# Changing a nanobody against a UPF0122 protein

The target was the UPF0122 protein DEW35_01085 from an Oscillospiraceae bacterium. The site was mostly helical, with a charged stretch beside an aromatic patch.

Target sequence: MAEKNLLLGSLNDVYGEFLSDKQRRIVSAYYDEDLSLAEIAENENITRQAVLDLIKRASAKLNGLEKKYGYLDKFLSLKALSEKVKSGDKTALRKMLDIIDDI

Starting nanobody: QVQLQESGGGLVQPGGSLRLSCAASGRISSIRAMSWFRQAPGKEREFVAVALRILGLRFYADSVQGRFTVSRDDAKNTVYLQMNSLKPEDTAVYYCAIRLSDDPAGGPRYWGQGTQVTVSA

Co-folded model of the target and the binder:
């Protein structure tokens, strides 16, 4: 549950501009704000099933974009490598530079 | 409040070029995303391009990839759209939009009024 929320919320941060305002808002409400489907449905004045269907479609789009571009993976890799650089790992610095060059 | 003003739209022949600009003003600390959308008559507004603050990433709709270039100037809070090799299907009202870094990820887009781009012989 926490792992799921981190992934989709983070994908929304990177790729959310590909979504409608409604899709991005509902994805954030579900994954970042931890609102229930019922709460979101009430807030958006639609059914719980409509909320679920929207989340499924938006999640599929976000996952597809990450499969195509891989930028969330690159960002997370850079964060992990930066910690290794702080501890003196010179190999980690080269790996970070390689990732940055590939952006 | 945040206010957006587009400019640079107009009438152009197929194969021609236009450069759109959009300046954001108001109480702005940092801009998470600066983007362009367009809406042709009878169609829904669609994504065109975005320039993200994160990693300097830029994304394009498949229909404009290779022809359009988005860029941003954070010192001026301004986003640009260079449109080359224009086609009649690019005819639309073009809207700029921003999302603020201080807003949550699901927060609102702030929209401009739009600028008309017409590609016709």
């Amino acid at each position: 549950m926490a792992e799921k929320n981190l992934l989709l919320g983070s994908l929304n941060d990177v790729y959310g501009e590909f979504l409608s305002d409604k899709q991005r808002r509902i994805v954030s409400a579900y994954y970042d704000e931890d609102l229930s489907l019922a709460e979101i449905a009430e807030n958006e004045n639609i059914t719980r099933q409509a909320v679920l269907d929207l989340i499924k479609r938006a999640s599929a789009k976000l996952n597809g974009l990450e499969k195509k571009y891989g930028y969330l993976d690159k960002f997370l890799s850079l964060k992990a490598l930066s910690e290794k650089v702080k501890s003196g790992d010179k190999t980690a610095l080269r790996k970070m530079l390689d990732i940055i060059d590939d952006i | 409040q945040v206010q957006l003003q587009e400019s640079g739209g107009g009438l152009v022949q197929p194969g021609g070029s236009l450069r759109l600009s959009c300046a954001a003003s108001g109480r702005i600390s940092s801009i998470r995303a600066m983007s362009w959308f367009r809406q042709a008559p009878g169609k829904e507004r669609e994504f065109v391009a975005v320039a993200l603050r994160i990693l300097g990433l830029r994304f394009y709709a498949d229909s404009v990839q290779g022809r359009f270039t988005v860029s941003r100037d954070d010192a001026k809070n301004t986003v640009y759209l260079q449109m080359n090799s224009l086609k009649p299907e690019d005819t639309a009202v073009y809207y700029c939009a921003i999302r603020l870094s201080d807003d949550p990820a699901g927060g609102p887009r702030y929209w401009g009024q739009g600028t008309q781009v017409t590609v016709s012989a």

All structures and changes in binding described here were predicted, not measured. Numbering runs sequentially along each chain rather than by an antibody scheme.

Initially, the nanobody's CDR2 lay against target Y15, F18, Y69, Y71 and F75, while CDR3 faced target E17, D21 and R24. Each trial changed the best design so far, called the parent.

## Trial 1: F59W/G107A/R109E

Predicted binding by this variant fell far behind the parent's, with no reliable pose. Binder R109 had formed salt bridges with target E17 and D21, which glutamate would probably repel. The changes to F59, on the aromatic patch, and G107, whose backbone bonded to target R24, may also have contributed.

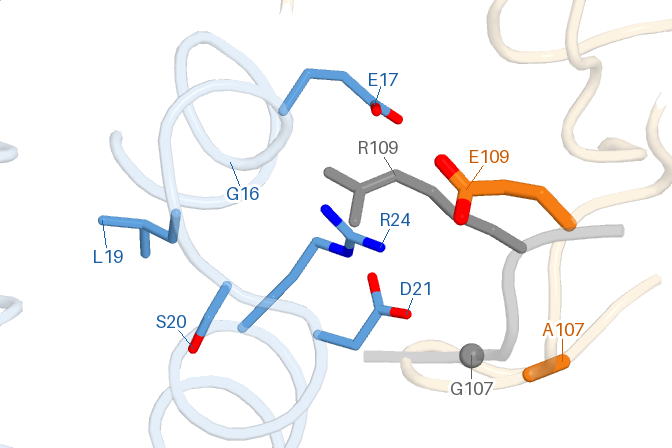
R109E and G107A near target E17, D21 and R24, with old side chains gray, new ones orange and target residues blue. In every panel, a dashed line is a polar contact in that particular model; the text goes by what most predictions agree on, which may be fewer bonds.

## Trial 2: S35Y/L52D/R99Y

These changes yielded a far weaker predicted grip and no dependable structure. Target E17 had accepted a hydrogen bond from binder S35 and paired with R99. Removing that positive partner while placing aspartate nearby plausibly left E17's charge poorly compensated.

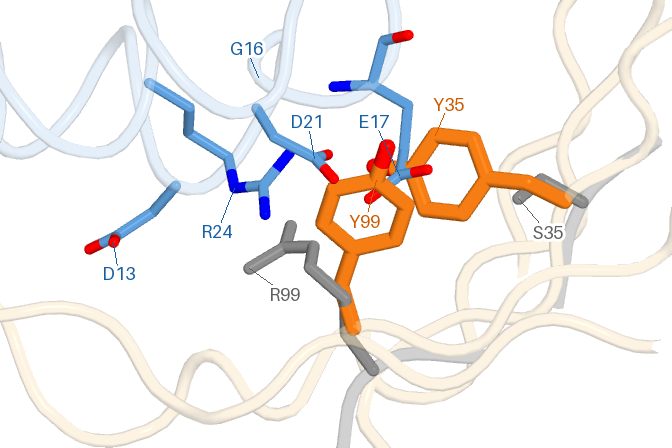
R99Y and S35Y, overlaid on the earlier pose, near target E17 and R24.

## Trial 3: F59S/R109K

This pair was predicted to bind much more loosely, and its placement was uncertain. Serine removed the ring that had rested on target Y15, F18, Y69 and Y71. Lysine kept the charge but perhaps could not reproduce arginine's hydrogen bonds to the backbone of target E17 and L19.

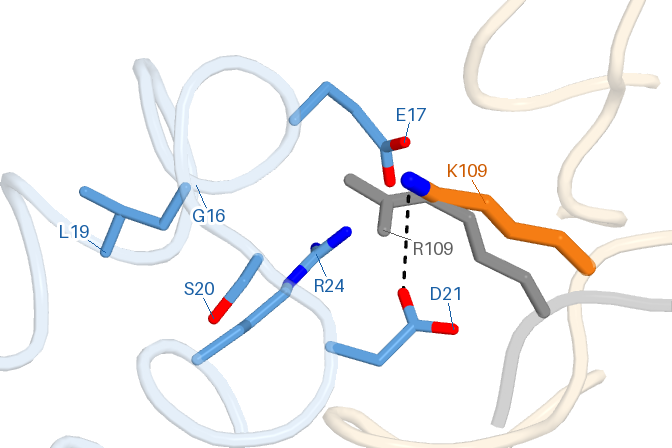
R109K near target E17, L19 and D21.

## Trial 4: D102S/G106V

Computationally, this variant bound more favorably and became the parent. In CDR3, V106 packed against target R25, replacing glycine's backbone hydrogen bond to target S28. Arginine's stem offers a nonpolar surface that may suit valine. Binder position 102 made no lasting contact either way, so its contribution was unclear.

Elsewhere, binder L52 settled against target E17 and R109 traded packing on target D21 for a backbone hydrogen bond, while binder S35 and A105 lost their hydrogen bonds.

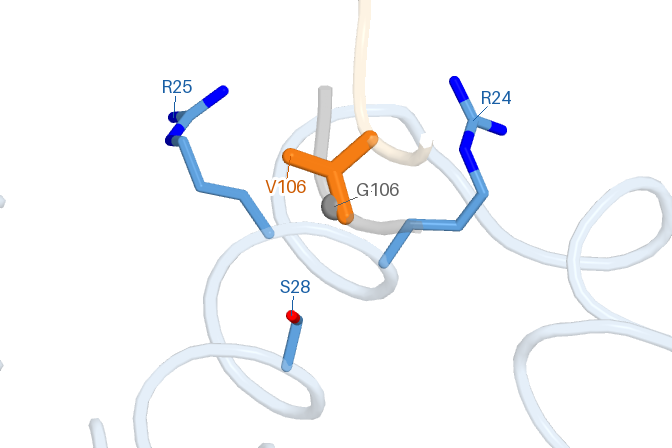
G106V near target R24, R25 and S28.

## Trial 5: V50H/F59M/R109S

Modelled binding trailed the parent's by a wide margin, leaving no trustworthy pose. Binder V50 had packed against target E17, where histidine may have been too bulky. Methionine lacked F59's flat ring, and serine lacked R109's reach and charge.

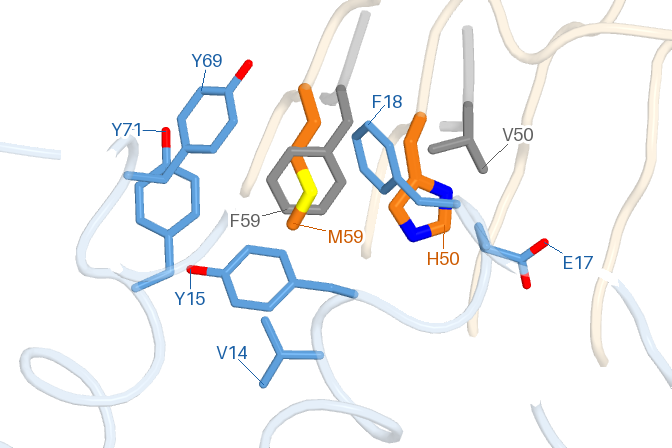
F59M and V50H near target Y15, E17, F18, Y69 and Y71.

## Trial 6: L52F/L57D/R99G

The resulting binder was expected to grip far less firmly and could not be placed reliably. Glycine removed R99's salt bridge to target E17, while phenylalanine added bulk beside that glutamate. Aspartate was probably a poor substitute for the leucine against target Y71.

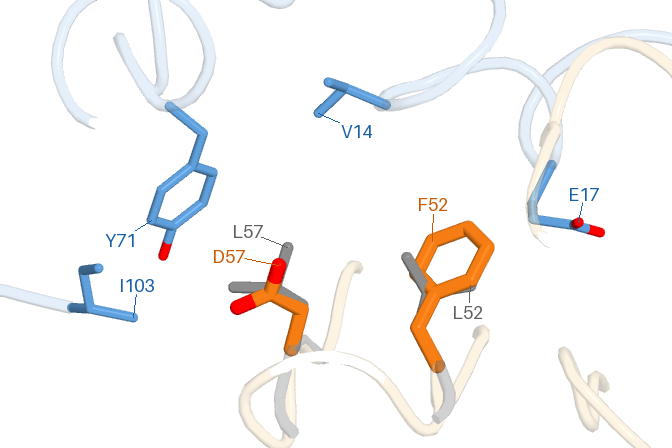
L57D and L52F, overlaid on the earlier pose, near target E17 and Y71.

## Trial 7: V50I/L57R/V106W

With these changes, predicted binding was much looser and the pose unresolved. The parent's side chains had packed against target E17, Y71 and R25, respectively. Every replacement was larger, and one added charge, so crowding was a possible cause.

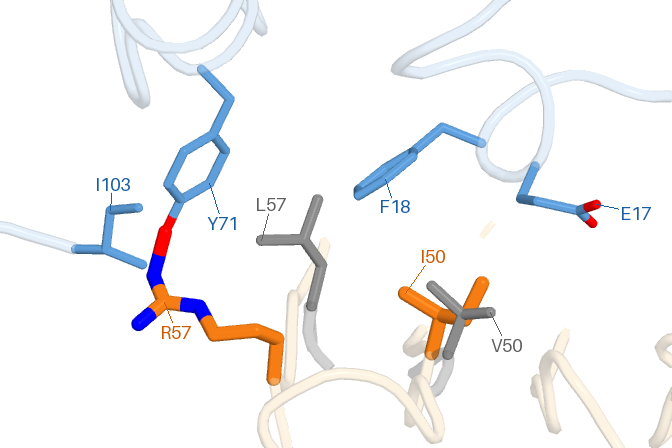
L57R and V50I near target E17, F18, Y71 and I103.

## Trial 8: R32Q/L52V

In the calculations, this variant compared very unfavorably with the parent. Binder position 32 went from grazing target E17 to grazing D13, and the shorter V52 only brushed E17. Less packing and less positive charge near these acids may have mattered, though such small contact changes hardly explained so large a drop.

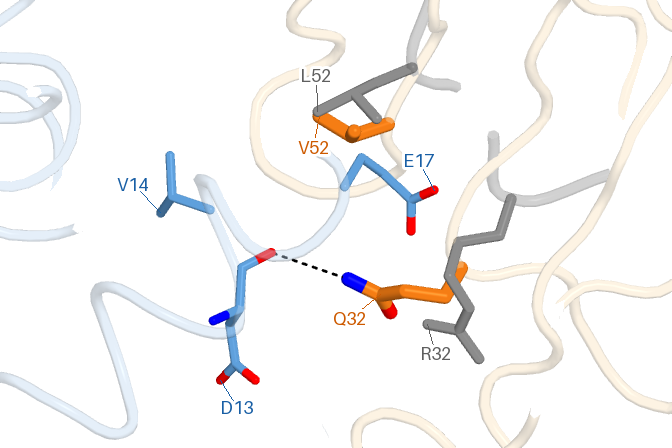
L52V and R32Q near target D13, V14 and E17.

## Trial 9: V50A/L52E

Predicted binding lagged far behind the parent's, without a credible pose. Both original side chains had packed against target E17. Alanine probably left a gap, while glutamate brought a like charge close.

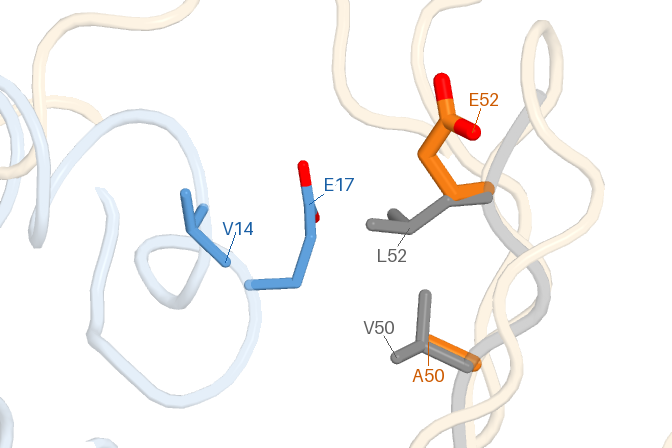
L52E and V50A, overlaid on the earlier pose, near target V14 and E17.

## Trial 10: L57G/R99K/P108G

These changes gave a much weaker modelled grip in a different pose. Binder K99 bonded to the backbone of target D101 instead of pairing with E17. G57 lost target Y71 and only skimmed F75, and G108 lost proline's light contact with target D21 and R24. Keeping the charge at 99 was not enough in this combination.

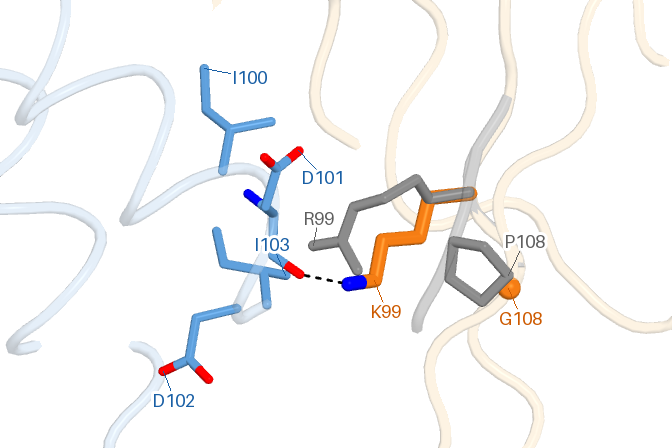
R99K and P108G, with the old binder overlaid on the new pose, near target I100, D101, D102 and I103.

## Trial 11: I54F/L55F/P104S

This variant was predicted to bind more tightly and was carried forward. In the parent, CDR2 residues I54 and L55 no longer held steady contacts. Both phenylalanines reached target F75, and F55 also met target I103, suggesting that larger rings covered this hydrophobic surface better. Binder position 104 still made no stable contact, while V106 added packing against target R24.

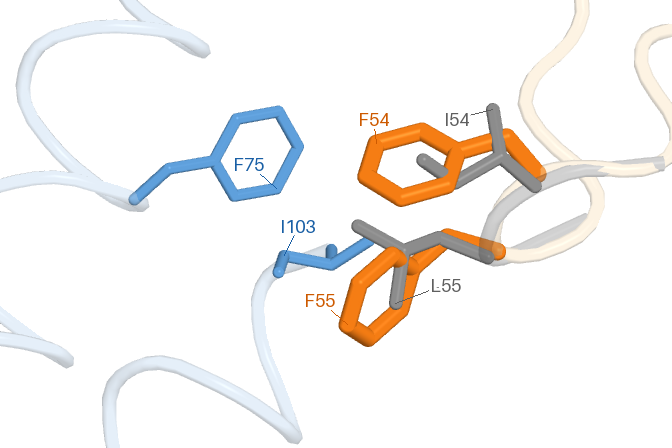
L55F and I54F near target F75 and I103.

## Trial 12: F54I/F59W/V106S

Computationally, this binder compared unfavorably with the parent. I54 lost target F75, and S106 exchanged packing against target R24 and R25 for a backbone hydrogen bond to R24. W59 kept the aromatic contacts and added target V14, while binder F47 and R109 gained packing on target E17 and D21, respectively. The losses apparently outweighed these gains, leaving tryptophan's own effect unknown.

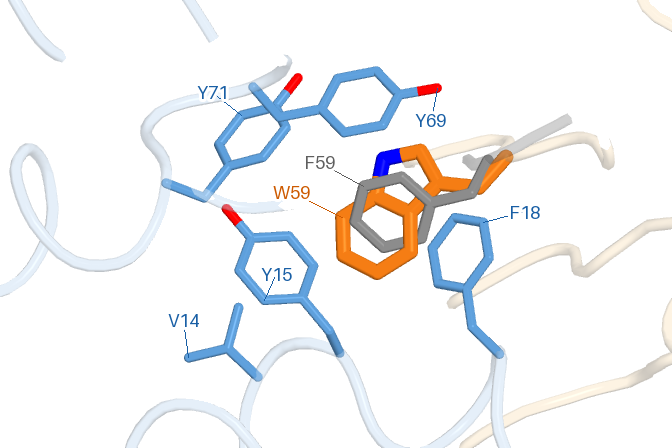
F59W near target V14, Y15, F18, Y69 and Y71.

## Trial 13: A33K/V106W

Predicted binding fell well short of the parent's, and no convincing pose emerged. Lysine might seem to suit target E17, but CDR1's small A33 already packed against it, perhaps leaving little room. Tryptophan may likewise have crowded target R24 and R25.

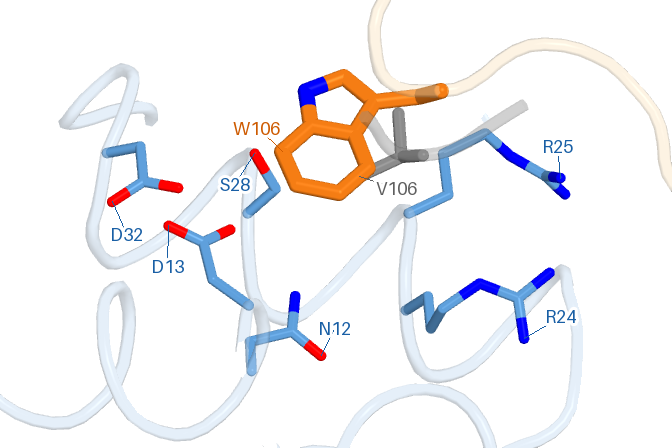
V106W, overlaid on the earlier pose, near target R24, R25 and S28.

## Trial 14: L57I/R58L

This pair yielded a firmer predicted grip and became the parent. Binder I57 kept target Y71 and added target I103, so its different branching may have fitted this nonpolar surface better. Position 58 had no persistent contact before or after, although an indirect effect remained possible.

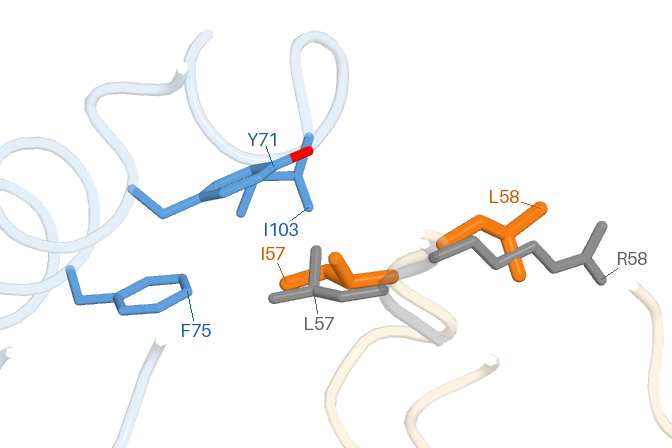
L57I and R58L near target Y71, F75 and I103.

## Trial 15: F55A/V106A

With both alanines, the binder was expected to hold more loosely. A55 lost target F75 and scarcely reached I103, while A106 only brushed target R24, R25 and S28. Binder R109 regained its salt bridge to target D21, which apparently did not repay the lost packing.

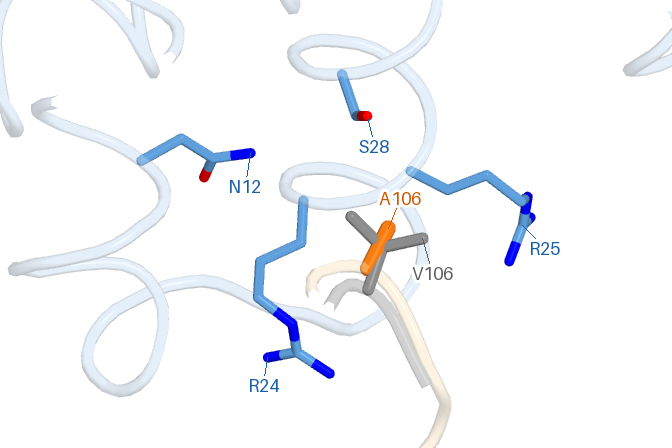
V106A near target R24, R25 and S28.

## Trial 16: L52I/G107P

The modelled variant bound far less favorably than the parent, with no settled pose. Binder G107 had made a backbone hydrogen bond to target R24, and proline, rigid and lacking an amide hydrogen, could have disrupted it. Isoleucine also reshaped the side chain packed against target E17.

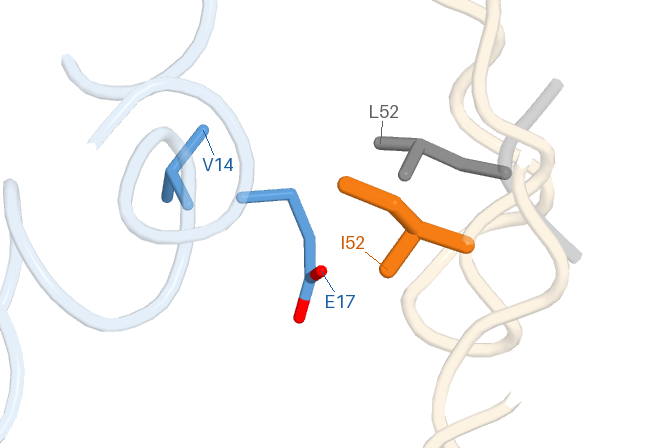
L52I near target V14 and E17.

## Trial 17: R32E/V50S/R99Y

Computed binding trailed the parent's badly, and the pose was unreliable. All these positions bordered target E17. Glutamate reversed a nearby charge, serine reduced nonpolar packing and tyrosine removed the salt bridge, probably making the surroundings less welcoming to an acid.

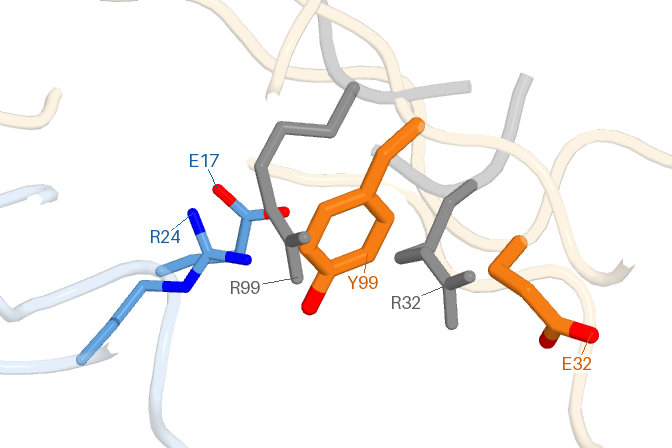
R99Y and R32E near target E17 and R24.

## Trial 18: I57W/V106R/P108K

These changes produced a far weaker predicted hold and no dependable placement. Binder V106 had packed against target R24 and R25, and P108 had grazed target D21 and R24, so the added positive charges probably met repulsion. Tryptophan may also have overfilled the space by target Y71 and I103.

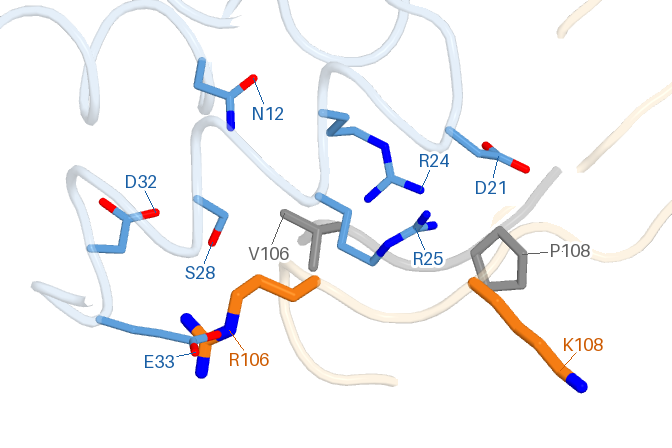
V106R and P108K near target D21, R24 and R25.

## The final design

The best design came from trial 14 and carried I54F/L55F/L57I/R58L/D102S/P104S/G106V. It was predicted to bind far better than the starting nanobody, with a confidently modelled interface.

Final sequence: QVQLQESGGGLVQPGGSLRLSCAASGRISSIRAMSWFRQAPGKEREFVAVALRFFGILFYADSVQGRFTVSRDDAKNTVYLQMNSLKPEDTAVYYCAIRLSSDSAVGPRYWGQGTQVTVSA

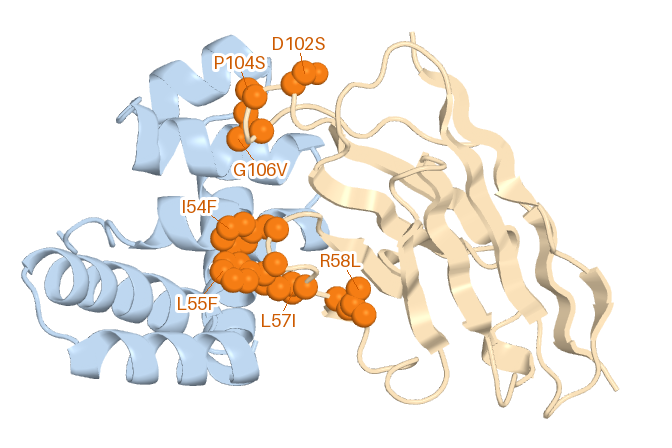
The final complex, with the target pale blue, the binder pale orange and side chains differing from the start as orange spheres.

## What this target wants from a binder

Because changes always came in groups, each positional preference was an inference. Around target E17, the predictions favored keeping binder R99 and R109 as charged partners, with A33, V50 and L52 packed alongside. Binder F47 on target F18 and D62 paired with target K68 were retained but never varied.

On the hydrophobic side, they favored an aromatic residue at binder 59, phenylalanines at 54 and 55 against target F75, and isoleucine at 57 against target Y71 and I103. Beside target R24 and R25, they favored a modest nonpolar side chain such as V106, followed by G107 for its backbone hydrogen bond.

The predictions argued against acids or extra bulk near target E17, added positive charge near target R24 and R25, and trimming the side chains that supplied hydrophobic packing.